Q: The target is a UBN2_2 domain-containing protein from Pentapetalae: MDIDYAIRKDEPPNITASSTLDAIDLYEKWERPNRLSVMFIKTKISASIHGSVDKHTKVKDLLKAIDEKLASSDKALASTLIMQFSSIRLTEIKGVRDHIMRMGDIAAQLKDLKVTISDTFLAHYILCTLPHQYDPFKLYYNTHKDKWSINELMTMCV

The starting design is a 66-residue minibinder: DASERFPLGFRSRLEAAASSPDEEEIEREFRKFVEEIGGPELPLFSDPEFVENALEIIRSFRRLMN

A model of the two together, with the target as the first chain:
């Protein structure tokens, strides 16, 4: 039995008293993989998603509902990460290593959501979040043409 | 505190860019933002490479939100 058949094929016409043997065979060829796939997927999704998608009896509809739920969650997470990225500042001269790591972690999470922040932009932005005691490093960076990676930024600031 | 020294609006500019149909307006607004975060101590953000990197952030965020 081809378990993914109902993912690739739409539900055939419903069976009636006038249905041919071929029509009955076609429906059964779809219906069993559909039922098994729905049961399997429902056992694998988290409880927080399950309640919002539990009503779906067709695997195509179930998968679409899961994708829409996950996409909505991704948008909320991305908005939260952007808010954090835009609001984080280092207020004291110490702790710059942890600060750079935190900003880098947020950028990596955004990259996983397909929101890409390049290393060179990230290095620039982090420099703008540092307190005034780091102004000599900002000037040094400004007077050199080289673009820093996050690792290079870490080396220069730590 | 330091939030006054950085433009409020990186998030707001990204969200506005995600909803705007006018890419030239989006580029113009984000170029202003990049220049603002640099301040007088970091006037280097006139580099076209940094502008293009910033625009790619907008484009990728716009793709996610749409």
């Amino acid at each position: 039995m081809d378990i993914d058949y109902a993912i690739r094929k739409d539900e055939p016409p419903n069976i009636t008293a006038s249905s041919t043997l071929d029509a009955i065979d076609l429906y059964e060829k779809w219906e069993r993989p559909n039922r098994l796939s729905v049961m399997f997927i429902k056992t694998k999704i988290s409880a927080s998603i399950h309640g919002s998608v539990d009503k779906h009896t067709k695997v195509k509809d179930l998968l679409k509902a899961i994708d829409e739920k996950l996409a909505s969650s991704d948008k909320a997470l991305a908005s939260t990460l952007i808010m954090q990225f835009s609001s984080i500042r280092l207020t004291e001269i110490k702790g710059v290593r942890d600060h750079i790591m935190r900003m880098g972690d947020i950028a990596a999470q955004l990259k996983d959501l397909k929101v890409t922040i390049s290393d060179t932009f990230l290095a620039h932005y982090i420099l703008c979040t540092l307190p005034h005691q780091y102004d000599p490093f900002k000037l040094y960076y400004n007077t050199h043409k080289d673009k820093w990676s996050i690792n290079e930024l870490m080396t220069m600031c730590v | 505190d330091a939030s006054e020294r950085f433009p409020l609006g990186f998030r707001s500019r990204l969200e506005a860019a995600a909803s705007s149909p006018d890419e030239e307006e989006i580029e113009r607004e984000f170029r202003k933002f990049v220049e603002e975060i640099g301040g007088p101590e970091l006037p280097l953000f006139s580099d076209p490479e940094f502008v293009e990197n910033a625009l790619e952030i907008i484009r990728s965020f716009r793709r996610l939100m749409n």

What is the site like?

A: It is mostly helical. The target offers hydrophobic Ile82, Met83, Val115 and Ile117, the rings of Phe121, His124 and Tyr125, polar Ser118 and Asn142, and positively charged Arg89, Lys138 and Lys147. All structures and binding outcomes here are predictions, with no measurements behind them.

Q: Trial 1 changes the binder's loop residue Leu42 to Asn and, in helix 3, Arg62 to His. The start has no reliable pose to show their contacts. What happens?

A: Predicted affinity rises sharply, and this becomes the running best. Neither new residue touches the target consistently, so contacts don't explain the gain.

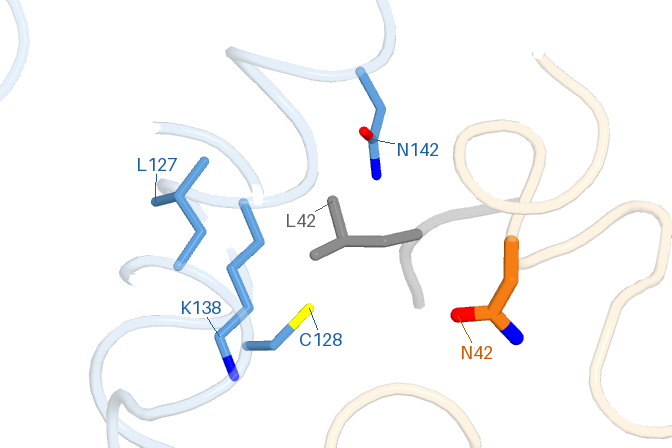
Leu42 to Asn, with the old side chain gray, the new one orange, and target Leu127, Cys128, Lys138 and Asn142 blue. Here and below, any dashes link polar atoms that lie close in one sampled model; a bond that most other predictions lack is treated as absent in the text.

Q: Trial 2 makes Phe10 to Thr in helix 1, Asp47 to Glu in the loop and Phe61 to Asp in helix 3. Phe10 rests on target Phe121, Asp47 pairs with target Lys147, and Phe61 covers target Ala78, Ser79, Ile82 and Val115. How does it fare?

A: It is predicted to bind far worse, in a different pose. Thr10 has no stable partner, Glu47 meets target Ile82, and Asp61 grazes target His124 and Asn142. Losing both rings probably removes important hydrophobic packing.

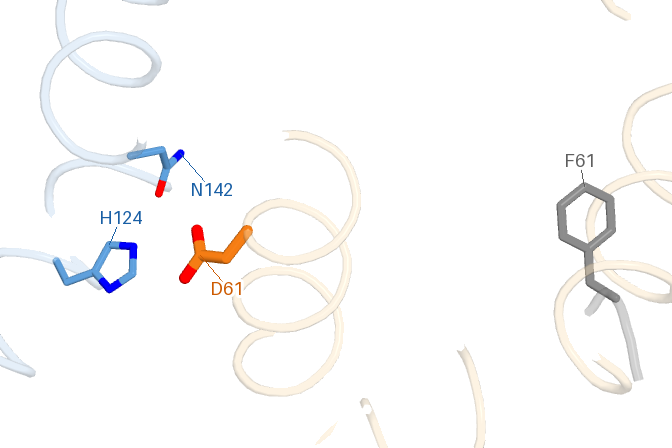
Phe61 to Asp near target His124 and Asn142, with the old binder laid onto the new pose.

Q: What about trial 3, Leu14 to Tyr? This helix 1 leucine sits against target Ile82.

A: The variant is expected to be a much weaker binder and finds no dependable pose. Tyrosine is probably too bulky here.

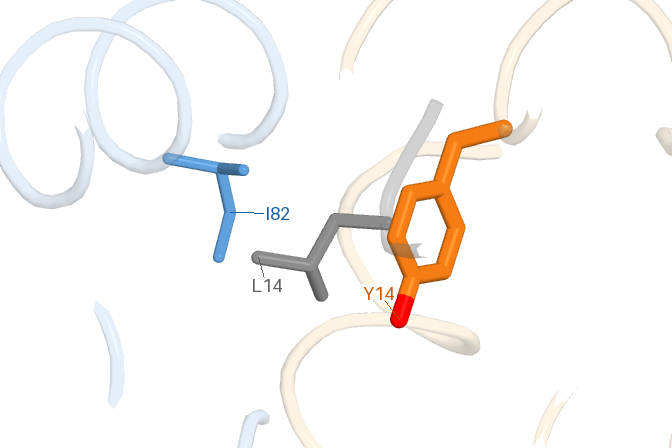
Leu14 to Tyr beside target Ile82, overlaid on the earlier pose.

Q: Trial 4 edits helix 1: Pro7 to Glu, Leu8 to Ile and Arg11 to Val. Pro7 touches target Arg89 and Tyr125, Leu8 brushes that arginine, and Arg11 lies along target Met83 and Ser86. The result?

A: Predicted affinity falls. Glu7 forms a salt bridge with target Arg89, and binder Asn53 gains a hydrogen bond to target Thr120. However, Ile8 has no steady contact, Val11 keeps only target Met83, and binder Glu15 leaves that methionine. Lost packing may outweigh the polar gains.

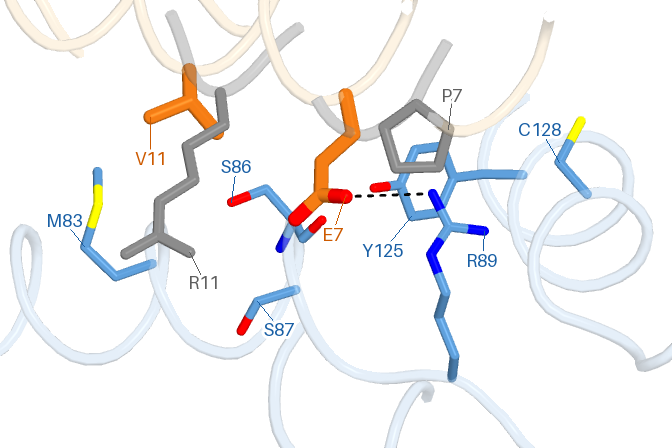
Pro7 to Glu and Arg11 to Val, with target Met83, Ser86, Arg89 and Tyr125.

Q: Trial 5 pairs Leu14 to Val, beside target Ile82, with Leu64 to Asp in helix 3. Leu64 lightly touches target Asp74, Lys75, Ala78, Leu113 and Val115. What follows?

A: The pair is strongly disfavored by the calculation, leaving no clear pose. A carboxylate may sit poorly near target Asp74 and those nonpolar residues, though neither edit is isolated.

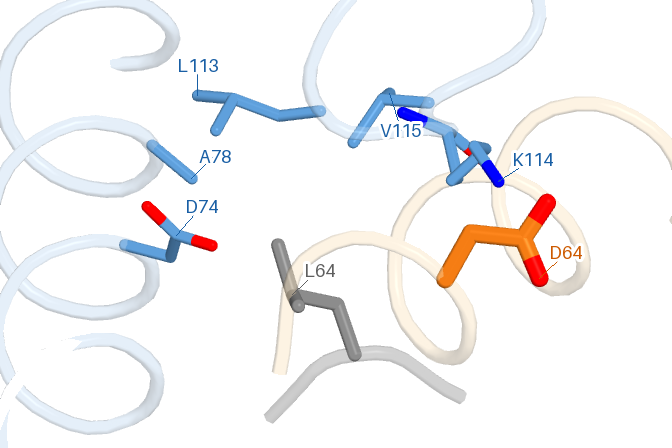
Leu64 to Asp near target Asp74, Ala78, Leu113 and Val115, overlaid on the earlier pose.

Q: Trial 6 edits helix 3: Glu49 to Trp, Ile57 to Gln and Ser60 to Glu. What do the originals touch, and what happens?

A: Glu49 skims target Thr120 and Lys147, and Ile57 nestles against target Ile117 and Phe121. Ser60 meets target Val115 and hydrogen-bonds to the target backbone at Thr116. The variant is predicted to bind much more weakly, with no settled pose. Added polarity at 57 or crowding at 49 or 60 could be responsible.

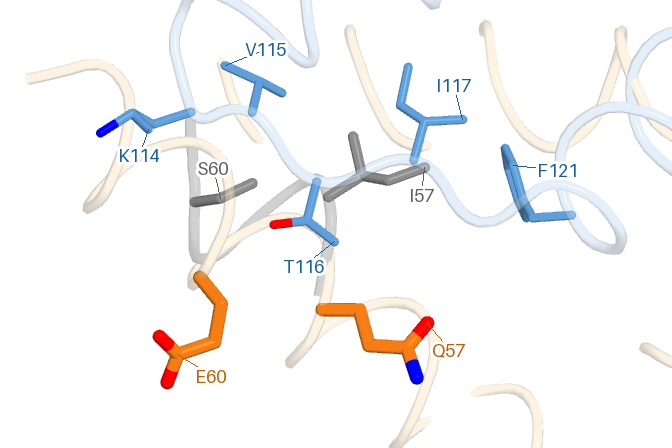
Ile57 to Gln and Ser60 to Glu near target Val115, Thr116, Ile117 and Phe121, overlaid on the earlier pose.

Q: And trial 7, Asp47 to Tyr with Ala54 to Leu? Asp47 pairs with target Lys147, while Ala54 in helix 3 faces target Phe121.

A: Predicted affinity falls steeply, and the pose becomes uncertain. Tyrosine cannot keep the salt bridge, and leucine may crowd the target's ring.

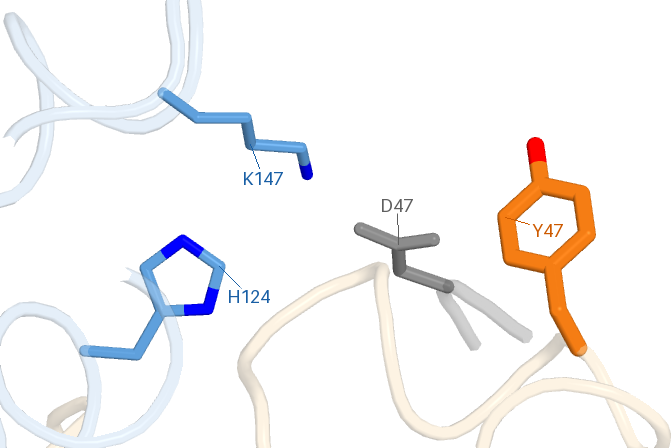
Asp47 to Tyr near target His124 and Lys147, overlaid on the earlier pose.

Q: Trial 8 is Glu15 to Gln, where helix 1 touches target Met83. How does it compare?

A: Predicted affinity is essentially unchanged, so the edit is not kept. Gln15 retains the contact, and binder Phe10 gains target Tyr125. The charge seems unimportant here.

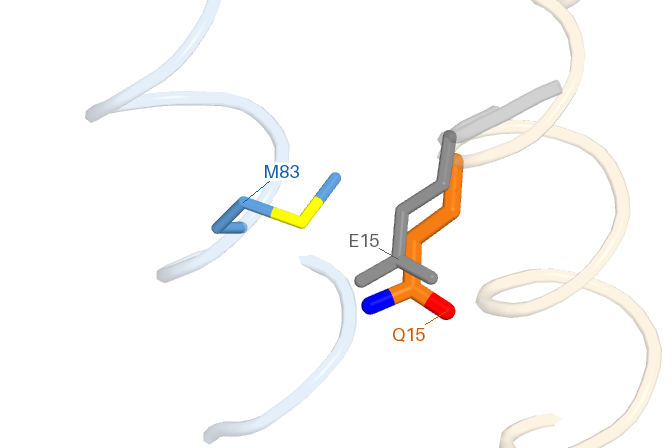
Glu15 to Gln beside target Met83.

Q: Trial 9 combines Phe50 to Tyr with Leu64 to Asp. In helix 3, Phe50 lies against target Phe121 and His124, while Leu64 skims the patch around target Ala78. What is predicted?

A: It is expected to be a far weaker binder, with no trustworthy pose. Sharing Asp64 with trial 5 makes that charge a suspect, but the added hydroxyl could also hurt.

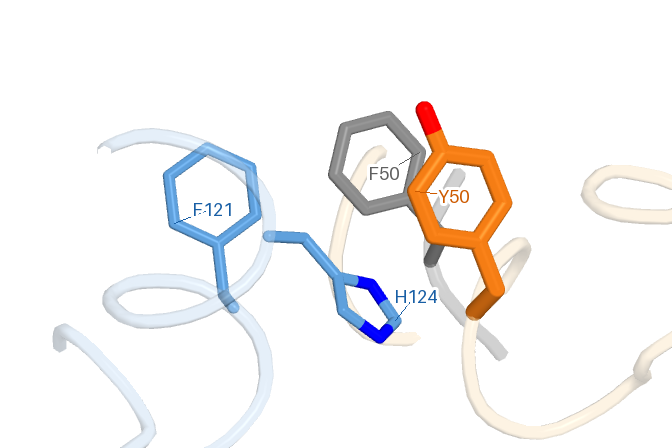
Phe50 to Tyr near target Phe121 and His124, overlaid on the earlier pose.

Q: Trial 10 changes Leu44 to Thr, where the loop rests on target His124. What happens?

A: It is predicted to bind better and becomes the running best. Thr44 keeps that contact and hydrogen-bonds to target Asn142. Binder Phe10 also gains target Tyr125, and binder Phe45 gains target His124. Threonine likely suits this partly polar patch by offering both a methyl and a hydroxyl.

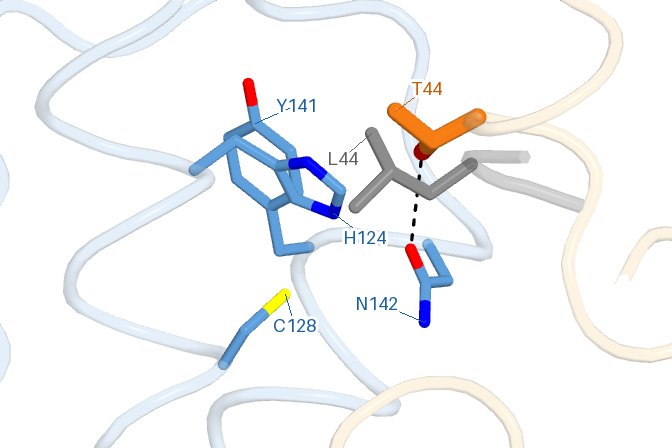
Leu44 to Thr with target His124, Cys128, Tyr141 and Asn142.

Q: Trial 11 makes Pro7 to Val, Leu8 to Asp and Asn53 to Asp. Pro7 touches target Arg89, Tyr125 and Cys128, and Leu8 grazes that arginine. Asn53, in helix 3, hydrogen-bonds to target Ser118 and touches target Phe121. The outcome?

A: The combination is favored by the calculation and becomes the running best. Val7 adds target Thr129, Asp8 forms a salt bridge with target Arg89, and Asp53 keeps its partners. Binder Phe10 shifts from target Phe121 toward target Ser86, and binder Glu4 loses a hydrogen bond to target His132. Charge pairing and broader packing plausibly help, but no single edit can take the credit.

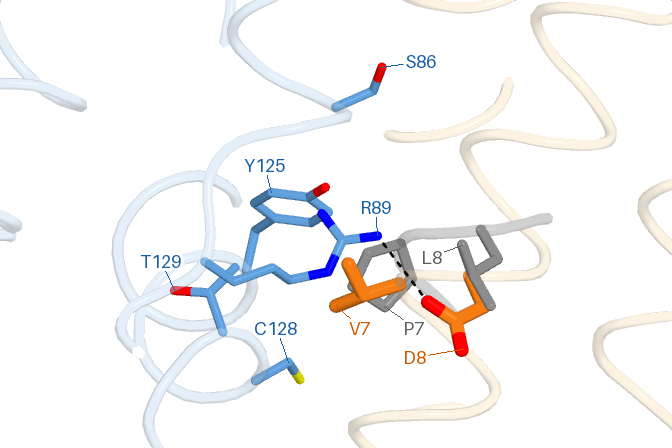
Pro7 to Val and Leu8 to Asp, with target Arg89, Tyr125, Cys128 and Thr129.

Q: Trial 12 makes Val7 to Pro, Thr44 to Val and Asp53 to Asn. Val7 and Asp53 sit as just described, while Thr44 now touches target His124, Tyr141 and Asn142. How does it fare?

A: It is predicted to bind far worse. Pro7 loses steady contact, Val44 keeps only target His124, and Asn53 holds the same partners. Lost packing at 7 and the missing hydroxyl at 44 are both plausible causes.

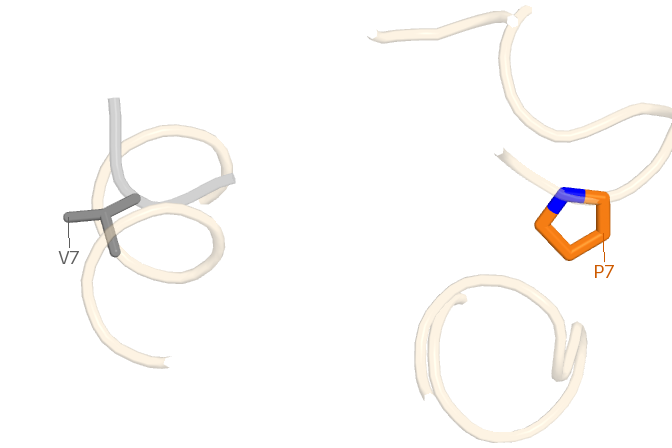
Val7 to Pro, with the old binder laid onto the new pose and no target residue near enough to draw.

Q: Trial 13 makes Val7 to Pro, Asp8 to Glu and Thr44 to Leu. The first two positions engage target Arg89, and Thr44 hydrogen-bonds to target Asn142. What results?

A: Predicted affinity falls sharply. Pro7 misses target Thr129, Glu8 only brushes target Arg89, and Leu44 keeps the packing without the hydrogen bond. Precise placement of polar groups may matter, since glutamate retains the charge but loses the salt bridge.

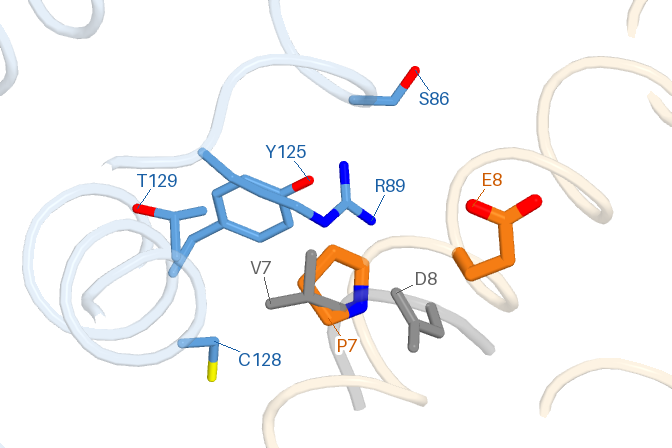
Val7 to Pro and Asp8 to Glu, with target Arg89, Tyr125, Cys128 and Thr129.

Q: What of trial 14, Val7 to Glu with Arg11 to Tyr? Val7 sits among target Arg89, Tyr125, Cys128 and Thr129. Arg11 touches target Ser86 and hydrogen-bonds to target Ser87.

A: It is heavily disfavored by the calculation. Glu7 pairs with target Arg89 and hydrogen-bonds to the target backbone at Thr129. Tyr11 covers target Ile82, Met83 and Ser86 but lacks arginine's hydrogen bond. As in trial 4, partly burying glutamate or losing Arg11 may cost more than the salt bridge returns.

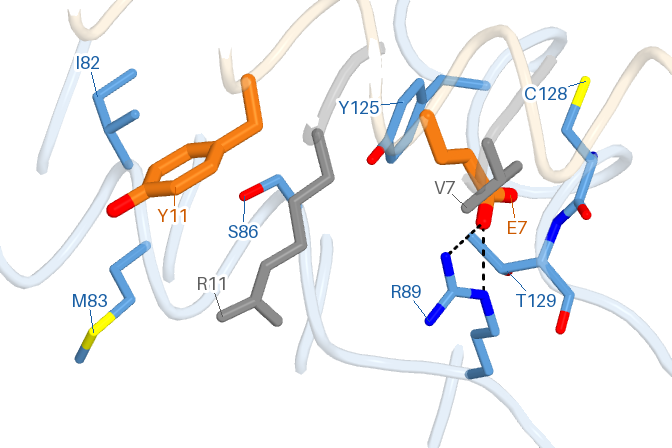
Val7 to Glu and Arg11 to Tyr, with target Ile82, Met83, Arg89 and Thr129.

Q: Trial 15 is Ser3 to Val, early in helix 1 against target Cys128 and Lys138. What changes?

A: The variant is predicted to bind more weakly. Val3 keeps only the cysteine, and binder Val7 loses target Thr129, despite gains elsewhere. The branched side chain may nudge the helix aside.

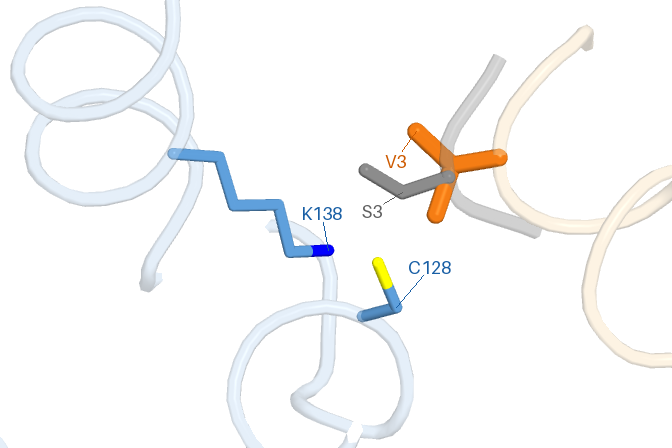
Ser3 to Val with target Cys128 and Lys138.

Q: Trial 16 makes Phe10 to Leu, Leu14 to Val and Ile57 to Tyr. Phe10 touches target Ser86 and Tyr125, Leu14 target Ile82, and Ile57 target Ile117 and Phe121. How does it compare?

A: Predicted affinity holds about level, and the running best stays. Leu10 meets target Phe121 and Tyr125, Val14 keeps its partner, and Tyr57 adds target Ile82, Phe85 and Val115. These gains may offset contacts lost early in helix 1. Tolerance of Val14 here also points toward Asp64 as the problem in trial 5.

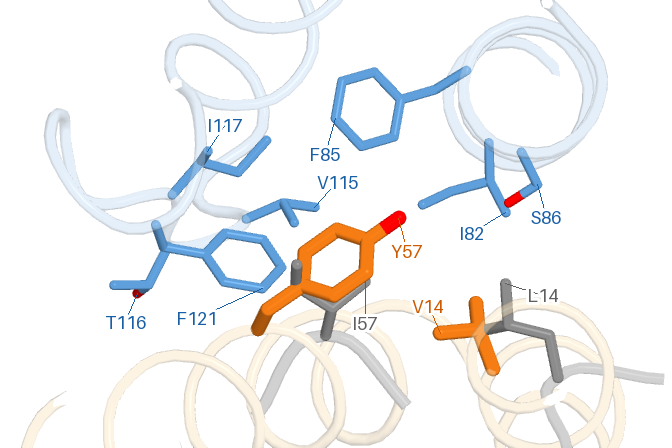
Ile57 to Tyr and Leu14 to Val, with target Ile82, Phe85, Val115, Ile117 and Phe121.

Q: Which design is best overall?

A: The trial 11 design, predicted to bind far more tightly than the start: DASERFVDGFRSRLEAAASSPDEEEIEREFRKFVEEIGGPENPTFSDPEFVEDALEIIRSFHRLMN

It carries Pro7 to Val, Leu8 to Asp, Leu42 to Asn, Leu44 to Thr, Asn53 to Asp and Arg62 to His, and its interface is modelled with confidence.

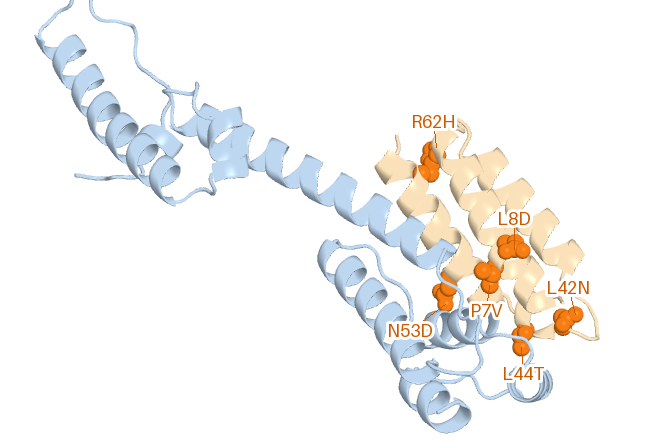
The whole complex, with the target pale blue, the binder pale orange and side chains differing from the start as orange spheres.

Q: What does this target want from a binder?

A: The predictions favor a hydrophobic center: binder Phe50, Ala54 and Ile57 around target Phe121, Leu14 and Phe61 on target Ile82, and Val7 and Phe10 on target Tyr125. Around it, they favor small hydroxyl side chains at binder positions 3 and 44, each supported by a single edit. The favored design also sets Asp8 against target Arg89, Asp47 and Glu49 against target Lys147, and Arg11 against target Ser87. Binder Asn42 and His62 are favored together, without steady contacts.

The predictions disfavor tyrosine at binder position 14 and valine at 3. Less certainly, because those edits come in groups, they argue against acids at 7, 61 or 64, threonine at 10, glutamine at 57, and replacing Arg11.